The target is a DddA-like double-stranded DNA deaminase toxin from Amycolatopsis halotolerans.

Target sequence: MTGYAVVDGMPFGRITATQNDTWTDTAKERLNEVGAPPGLANHVEVKTAMMAIQTGATDAEVTINHAPCGSEAGETGGCHAHLETILPPGCRLTVLGTDSQGRPYKRTYEGKQR

Starting minibinder: MSIFDFLKELFEIIFKKDPDKISKSEEKLFKKMLKNLEKKYEKLIKMIKGGDDDDDEELEELKEEIVDSFQNIIGMLAYVLEKKLKKKQ

Predicted starting complex, target first:
């Protein structure tokens, strides 16, 4: 899975769910702090959230080629269930994509966890 | 000049000119990103020098990872610079 990240209007570029990178490392620490599943560390949504957190930004956006993990009918857990816990207050992430039926998807997650 | 020397110089220009607008966490982030890029570059050089590129997919994936990592660094540096310019006004 591939995403394209924009942070406070600045393109940070492409990220993937298939490599361990700097965002993976910072995500593991944050996931542990908030009690979220460590398996989320490579998700492009989580990596984009970490871009904002680590730079002190308030608005992150990621364009992906599917709906957020756990956001579709019959799904539980995943990024969708945890993104607002991962994000600190005053920080938000907008996910743009396409759901499993080919329809455009947009969802904004507002941070709730220090 | 190597690409790593270029990134280090760009970082020095951005972070030394106004240290009050740059956090230590941003400095640590840059150093981690640079180290990650260096590791990928060293892996690429080993694959090329080994002369064994039978796995074109692995080589192409590594090239893409290097480009992505470089782009992430440039985006982050540009964002920090933009923040510094806005605070001067």
């Amino acid at each position: 899975m591939t995403g394209y990240a924009v942070v406070d209007g600045m393109p940070f570029g492409r990220i993937t769910a298939t490599q361990n990178d700097t965002w993976t490392d910072t995500a593991k620490e944050r996931l542990n702090e908030v009690g979220a599943p460590p398996g989320l560390a490579n998700h492009v949504e989580v990596k984009t959230a970490m871009m904002a957190i680590q730079t002190g930004a308030t608005d992150a956006e990621v364009t992906i080629n599917h709906a957020p993990c756990g956001s579709e009918a019959g799904e539980t857990g995943g990024c969708h269930a945890h993104l607002e816990t991962i994000l600190p207050p005053g920080c938000r992430l907008t996910v743009l994509g396409t759901d499993s039926q080919g329809r455009p998807y947009k969802r904004t997650y507002e941070g709730k966890q220090r | 000049m190597s690409i790593f020397d270029f990134l280090k110089e760009l970082f020095e220009i951005i972070f030394k000119k106004d240290p009050d607008k740059i956090s230590k966490s941003e400095e640590k982030l840059f150093k981690k990103m640079l180290k990650n890029l260096e590791k990928k570059y060293e892996k690429l050089i080993k694959m090329i020098k080994g002369g064994d590129d039978d796995d074109d997919e692995e080589l192409e994936e590594l090239k893409e990872e290097i480009v992505d990592s470089f782009q992430n660094i440039i985006g982050m540096l540009a964002y920090v610079l933009e923040k510094k310019l806005k605070k001067k006004q």

Every structure and binding outcome here comes from prediction, and none has been measured.

The first variant, K40Q/N72T/Y79F, is expected to be a far weaker binder than the starting design, which remains the current lead. In that design, binder Lys40 hydrogen-bonds to target Gln19, Asn72 to target Trp23 and the backbone of Phe12 and Arg14, and Tyr79 to target Asp8. Phenylalanine lacks tyrosine's hydroxyl and threonine lacks asparagine's amide, so lost hydrogen bonds are a plausible cause. However, the variant cannot be placed reliably on the target, and no single replacement can be blamed.

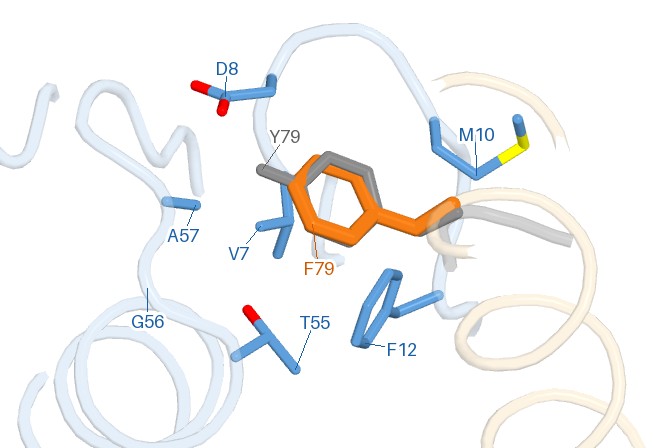
Y79F overlaid on the starting pose, with the old side chain gray, the new one orange and target residues, including Asp8, Met10 and Phe12, blue. Throughout, dashed lines are the polar contacts of just the one model drawn; the description keeps to bonds found in a majority of the models.

N72H/G75A/M76L is expected to be a stronger binder and becomes the current lead. Binder His72 gives up asparagine's hydrogen bonds to target Phe12, keeps those to Trp23 and the Arg14 backbone, and adds packing against Trp23 and Met51. Binder Ala75 puts a methyl group against target Phe12, which glycine hardly reached. Meanwhile, Leu76 and Tyr79 of the binder fall short of their positions' earlier packing on that ring. The new contacts probably outweigh the losses, and alanine may also steady the helix.

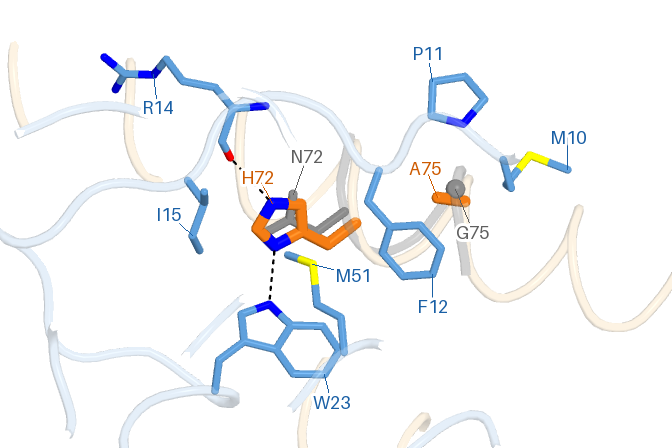
N72H and G75A with target residues including Phe12, Arg14, Trp23 and Met51.

With I45K/K46N, predicted binding is essentially unchanged, and the current lead stays. Both positions lie in the binder's second helix and make no lasting contact with the target before or after replacement.

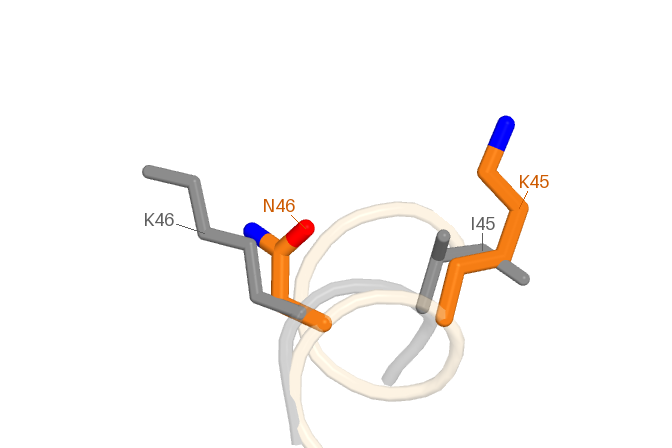
I45K and K46N, with no target residue near enough to draw.

K32L/K40E/E64D/Q71M is expected to be a much weaker binder and is dropped. In the current lead, Lys32 sits at the edge of target Thr22 and Thr26, Lys40 hydrogen-bonds to target Gln19, Glu64 forms a salt bridge with target Arg14, and Gln71 rests on target Phe12. Replacing both lysines makes the second helix more negative, which may suit the nearby acidic target residues poorly. With no dependable model of the new complex, that remains a guess.

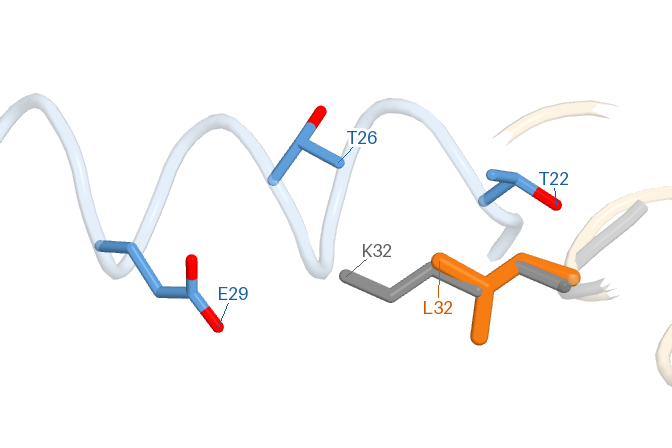
K32L overlaid on the current lead's pose, beside target Thr22, Thr26 and Glu29.

A far weaker binder is also expected from L29A/E64P/E65S/A75V, so it is set aside. Binder Ala29 loses leucine's packing against target Trp23 and Gln54, and Pro64 loses the salt bridge to target Arg14 while putting a helix-breaking residue in the third helix. There are gains too: Ser65 hydrogen-bonds to target Gln19, and Val75 touches target Met10 and Pro11 as well as Phe12. Yet binder His72 stops packing against target Trp23 and Ala78 leaves target Met10, suggesting a shifted fit for which the new contacts do not compensate.

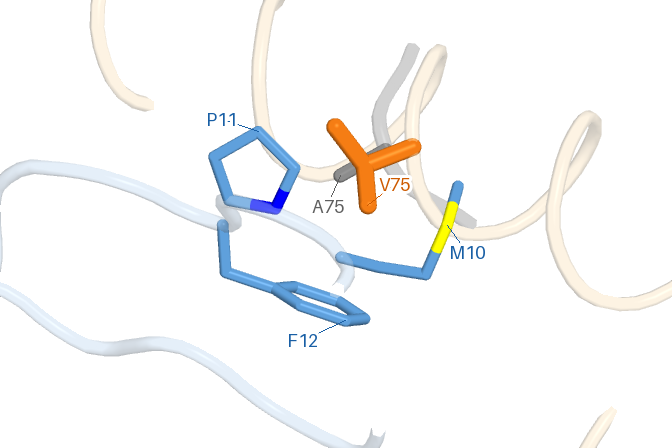
A75V beside target Met10, Pro11 and Phe12.

L29Y/E65F/H72Y is expected to bind much more weakly, leaving the current lead in place. Each replacement puts a large aromatic group where the binder already meets the target: Leu29 at target Trp23 and Gln54, Glu65 at target Gln19, and His72 at target Arg14, Trp23 and Met51. Crowding is a reasonable inference, although no trustworthy bound arrangement emerges to show it.

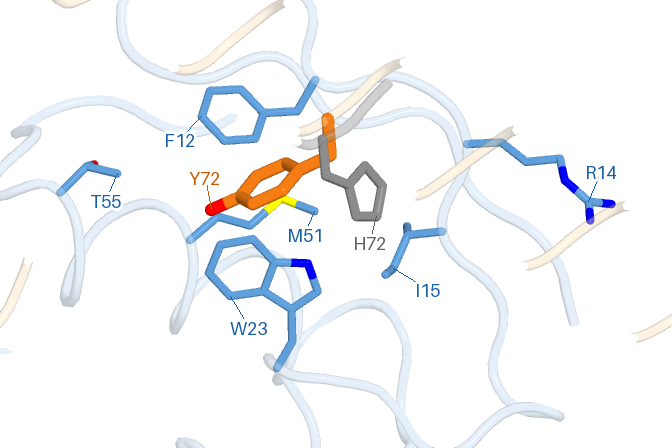
H72Y overlaid on the current lead's pose, with target residues including Arg14, Trp23 and Met51.

The variant S25M/E26Q/K32R/E82R is expected to be a stronger binder, and all four replacements carry forward. On the binder's second helix, Met25 reaches target Gln54 where serine had no steady partner, Gln26 turns a marginal contact with target Thr55 into packing and a hydrogen bond to its backbone, and Arg32 gains a salt bridge with target Glu29. On the third helix, Arg82 retains the contact with target Met10 and adds a hydrogen bond to the backbone of target Asp8. Together these seem to outweigh the lost bond between binder Lys40 and target Gln19, though their separate contributions are unknown.

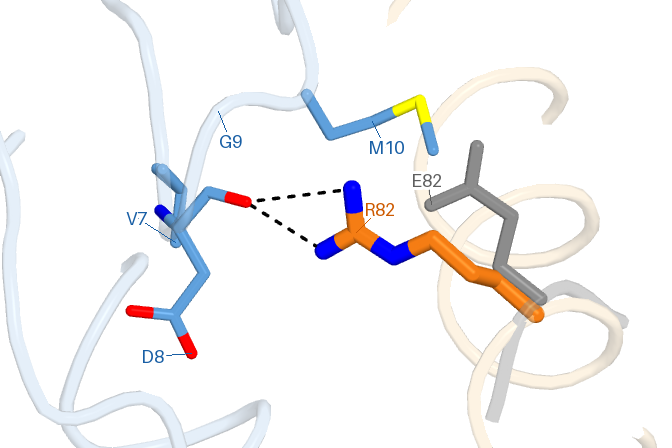
E82R beside target Val7, Asp8, Gly9 and Met10.

N36V/R82N leaves expected binding about level and is not adopted. Binder Val36 settles against target Asp21 and Thr22, which asparagine only grazed. Asn82 still touches target Met10 but loses the bond to the Asp8 backbone, while binder Lys83 gains a salt bridge with that same aspartate. The gains and losses may simply cancel.

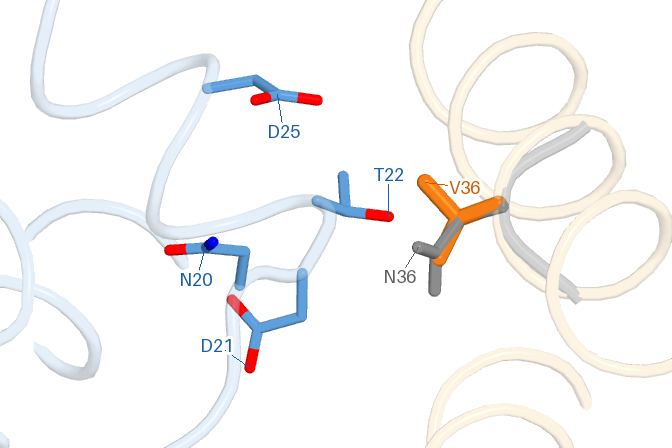
N36V beside target Asn20, Asp21, Thr22 and Asp25.

For K40N/E64D/H72Y, the expectation is a far weaker binder, and the current lead holds. Before replacement, binder Lys40 bonds to the backbone of target Asn20, Glu64 pairs with target Arg14, and His72 bonds to target Trp23 and the Arg14 backbone. The variant's placement is too uncertain to read new contacts from. H72Y is a recurring suspect, since tyrosine is longer than histidine and cannot reproduce the hydrogen-bonding geometry of its ring nitrogens.

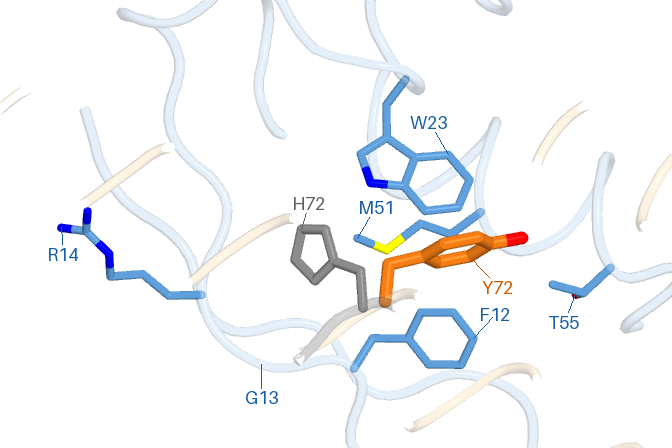
H72Y overlaid on the current lead's pose, with target residues including Phe12, Gly13, Arg14 and Trp23.

I22E/L76M is expected to be a stronger binder and takes over as the current lead. Restoring the binder's Met76 recovers packing against target Phe12, which the branched leucine only brushes. Glu22 lies at the fringe near target Gly56, much as isoleucine did near Thr55, and binder Leu29 gains contact with target Thr55. Better packing is an appealing explanation, but this pair does not separate it from an effect of Glu22.

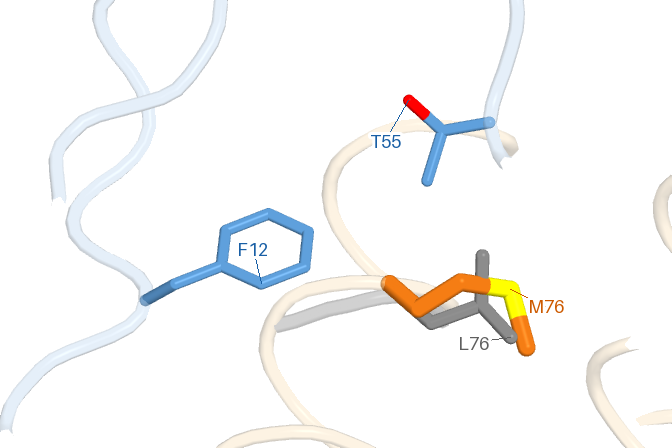
L76M beside target Phe12 and Thr55.

R32Q/E65D/D68N/A78Q is expected to be a much weaker binder and is discarded. Binder Gln32 rests on target Thr22 instead of pairing with Glu29, and Asn68 still touches target Arg14 but loses both the salt bridge to it and a hydrogen bond to Gln19. Binder Asp65 and Gln78 keep their predecessors' contacts with target Gln19 and Met10, respectively. The lost charge pairs are the likeliest cause, as a neutral amide can occupy similar space without supplying the same attraction.

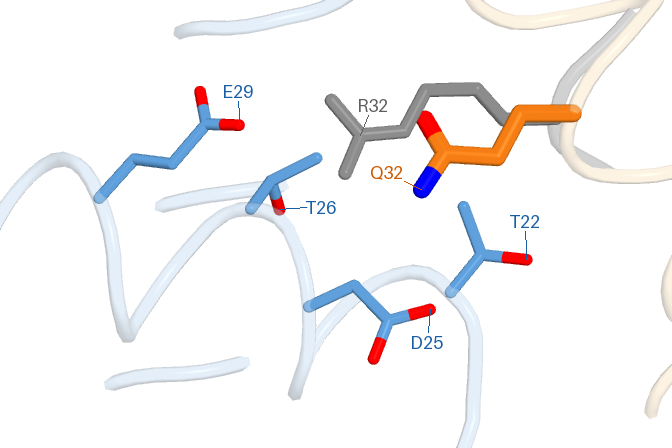
R32Q beside target Thr22, Asp25, Thr26 and Glu29.

From D68K/H72Y/A75E/M76A, far weaker binding is again expected, and nothing carries forward. The prediction settles on no reliable complex, but the old contacts suggest several problems. Binder Lys68 puts a positive charge where aspartate paired with target Arg14, and Tyr72 disturbs the site beside target Trp23. Around the target's hydrophobic Phe12, binder Glu75 introduces a charge and Ala76 removes methionine's reach.

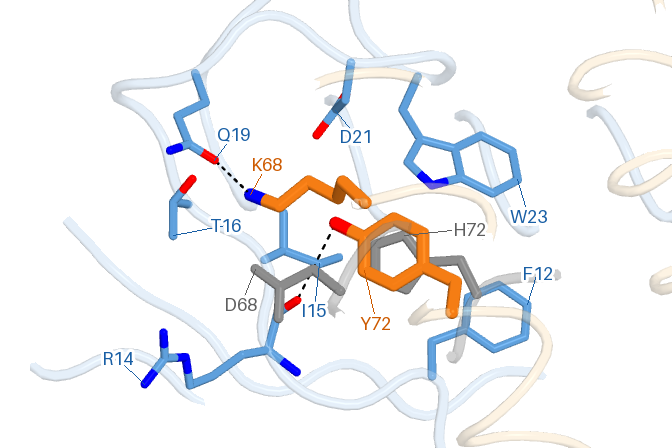
H72Y and D68K with target residues including Phe12, Arg14, Gln19 and Trp23.

E42D/V67A/M76L is expected to bind about as well as the current lead, which is retained. Binder positions 42 and 67 have no persistent target contact in either form. Leu76 again draws back from target Phe12, and binder Leu29 loses its contact with target Thr55. That this costs so little cautions against crediting Met76 alone for the I22E/L76M gain, which the contacts do not fully explain.

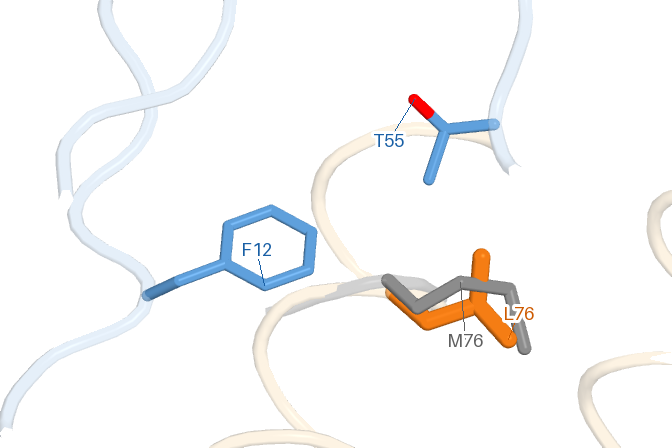
M76L beside target Phe12 and Thr55.

Predicted binding also holds steady with K40N/E61L, which is not kept. Binder Asn40 hydrogen-bonds to target Asn20, whose backbone lysine had engaged, and position 61 remains out of contact. Binder Glu65 shifts from target Gln19 to Thr18 and Asn20, while Asp68 loses its bond to target Gln19. This polar patch appears adaptable, making K40N an unlikely sole cause of the drop with K40N/E64D/H72Y.

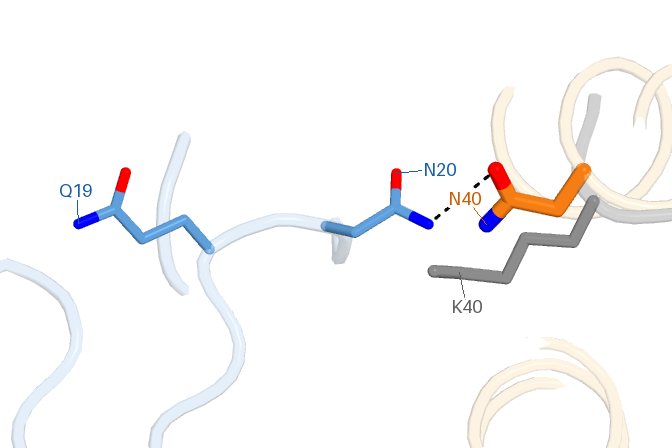
K40N beside target Gln19 and Asn20.

E64V/Q71T is expected to be a comparable binder, so the current lead stands. Binder Val64 gives up the salt bridge with target Arg14, and Thr71, like the glutamine in the current lead, only skims target Phe12. The Glu64 bridge thus seems dispensable here, perhaps because binder Asp68 pairs with the same arginine.

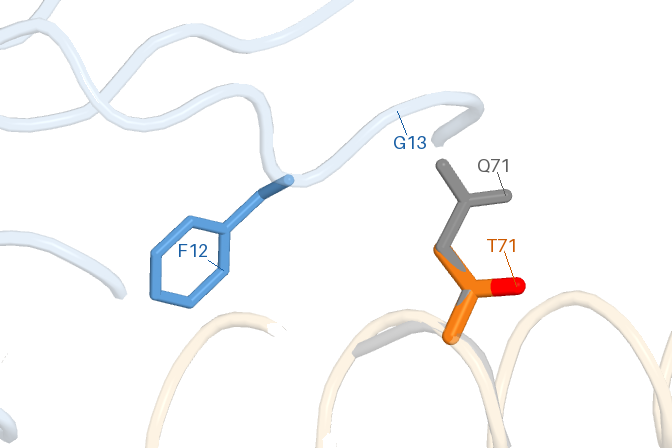
Q71T beside target Phe12 and Gly13.

L29K/M33A/N36F/D68E is expected to be a far weaker binder and is rejected. In the current lead, Leu29 and Met33 both lie against target Trp23, so charging one and shortening the other probably strips away hydrophobic cover. Binder Phe36 adds bulk where asparagine met target Asp21, and Glu68 keeps the charge that paired with target Arg14 but carries it on a longer side chain. These explanations remain tentative because the variant has no well-defined position on the target.

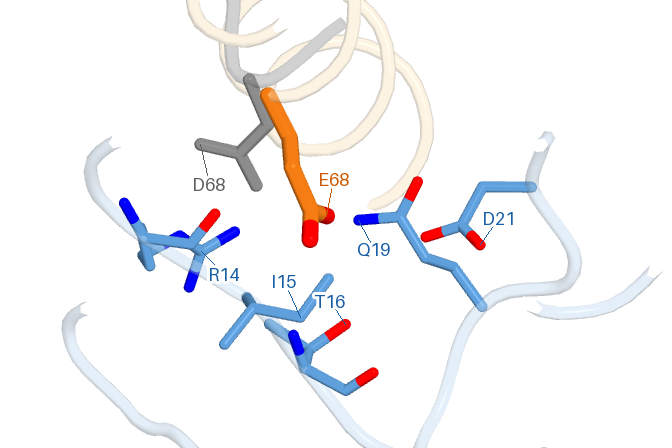
D68E overlaid on the current lead's pose, with target residues including Arg14, Gln19 and Asp21.

The best design overall combines N72H/G75A, S25M/E26Q/K32R/E82R and I22E, with position 76 returned to its original methionine. It is expected to be a far stronger binder than the starting design, and its interface is predicted with confidence.

Final sequence: MSIFDFLKELFEIIFKKDPDKESKMQEKLFKRMLKNLEKKYEKLIKMIKGGDDDDDEELEELKEEIVDSFQHIIAMLAYVLRKKLKKKQ

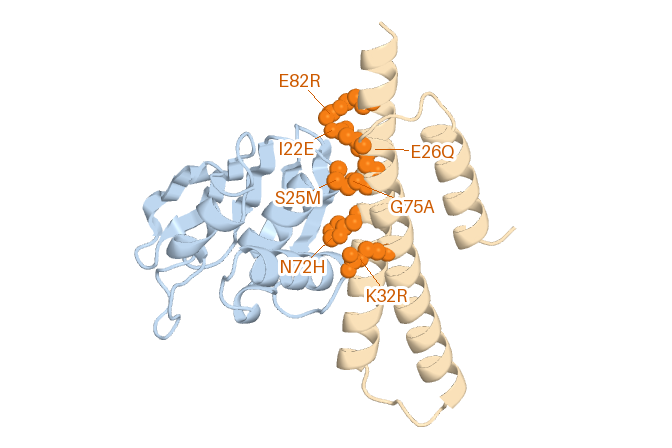
The whole final complex, with the target pale blue, the binder pale orange and side chains that differ from the start as orange spheres.

The predictions favor a binder that covers the target's Trp23, Phe12 and Met10 with its second and third helices. Around target Trp23, they favor hydrophobic Leu29 and Met33 together with His72, whose compact ring can both pack and hydrogen-bond. Target Phe12 suits a small alanine at binder position 75, with methionine or leucine at 76, while binder Ala78 and Arg82 meet target Met10. Around this core, the favored design pairs an acidic Asp68 with target Arg14 and a basic Arg32 with target Glu29, hydrogen-bonds Tyr79 to target Asp8 and Gln26 to the backbone of target Thr55, and lays Met25 against target Gln54.

The predictions tolerate some change at binder positions 36, 40, 64, 71 and 82, and at those tried away from the interface. They disfavor variants that put tyrosine at 72, enlarge Ala75, replace Leu29 or Asp68, or insert proline into the third helix. Each of those changes comes bundled with others, so they are best treated as risks to avoid whose individual costs are unknown.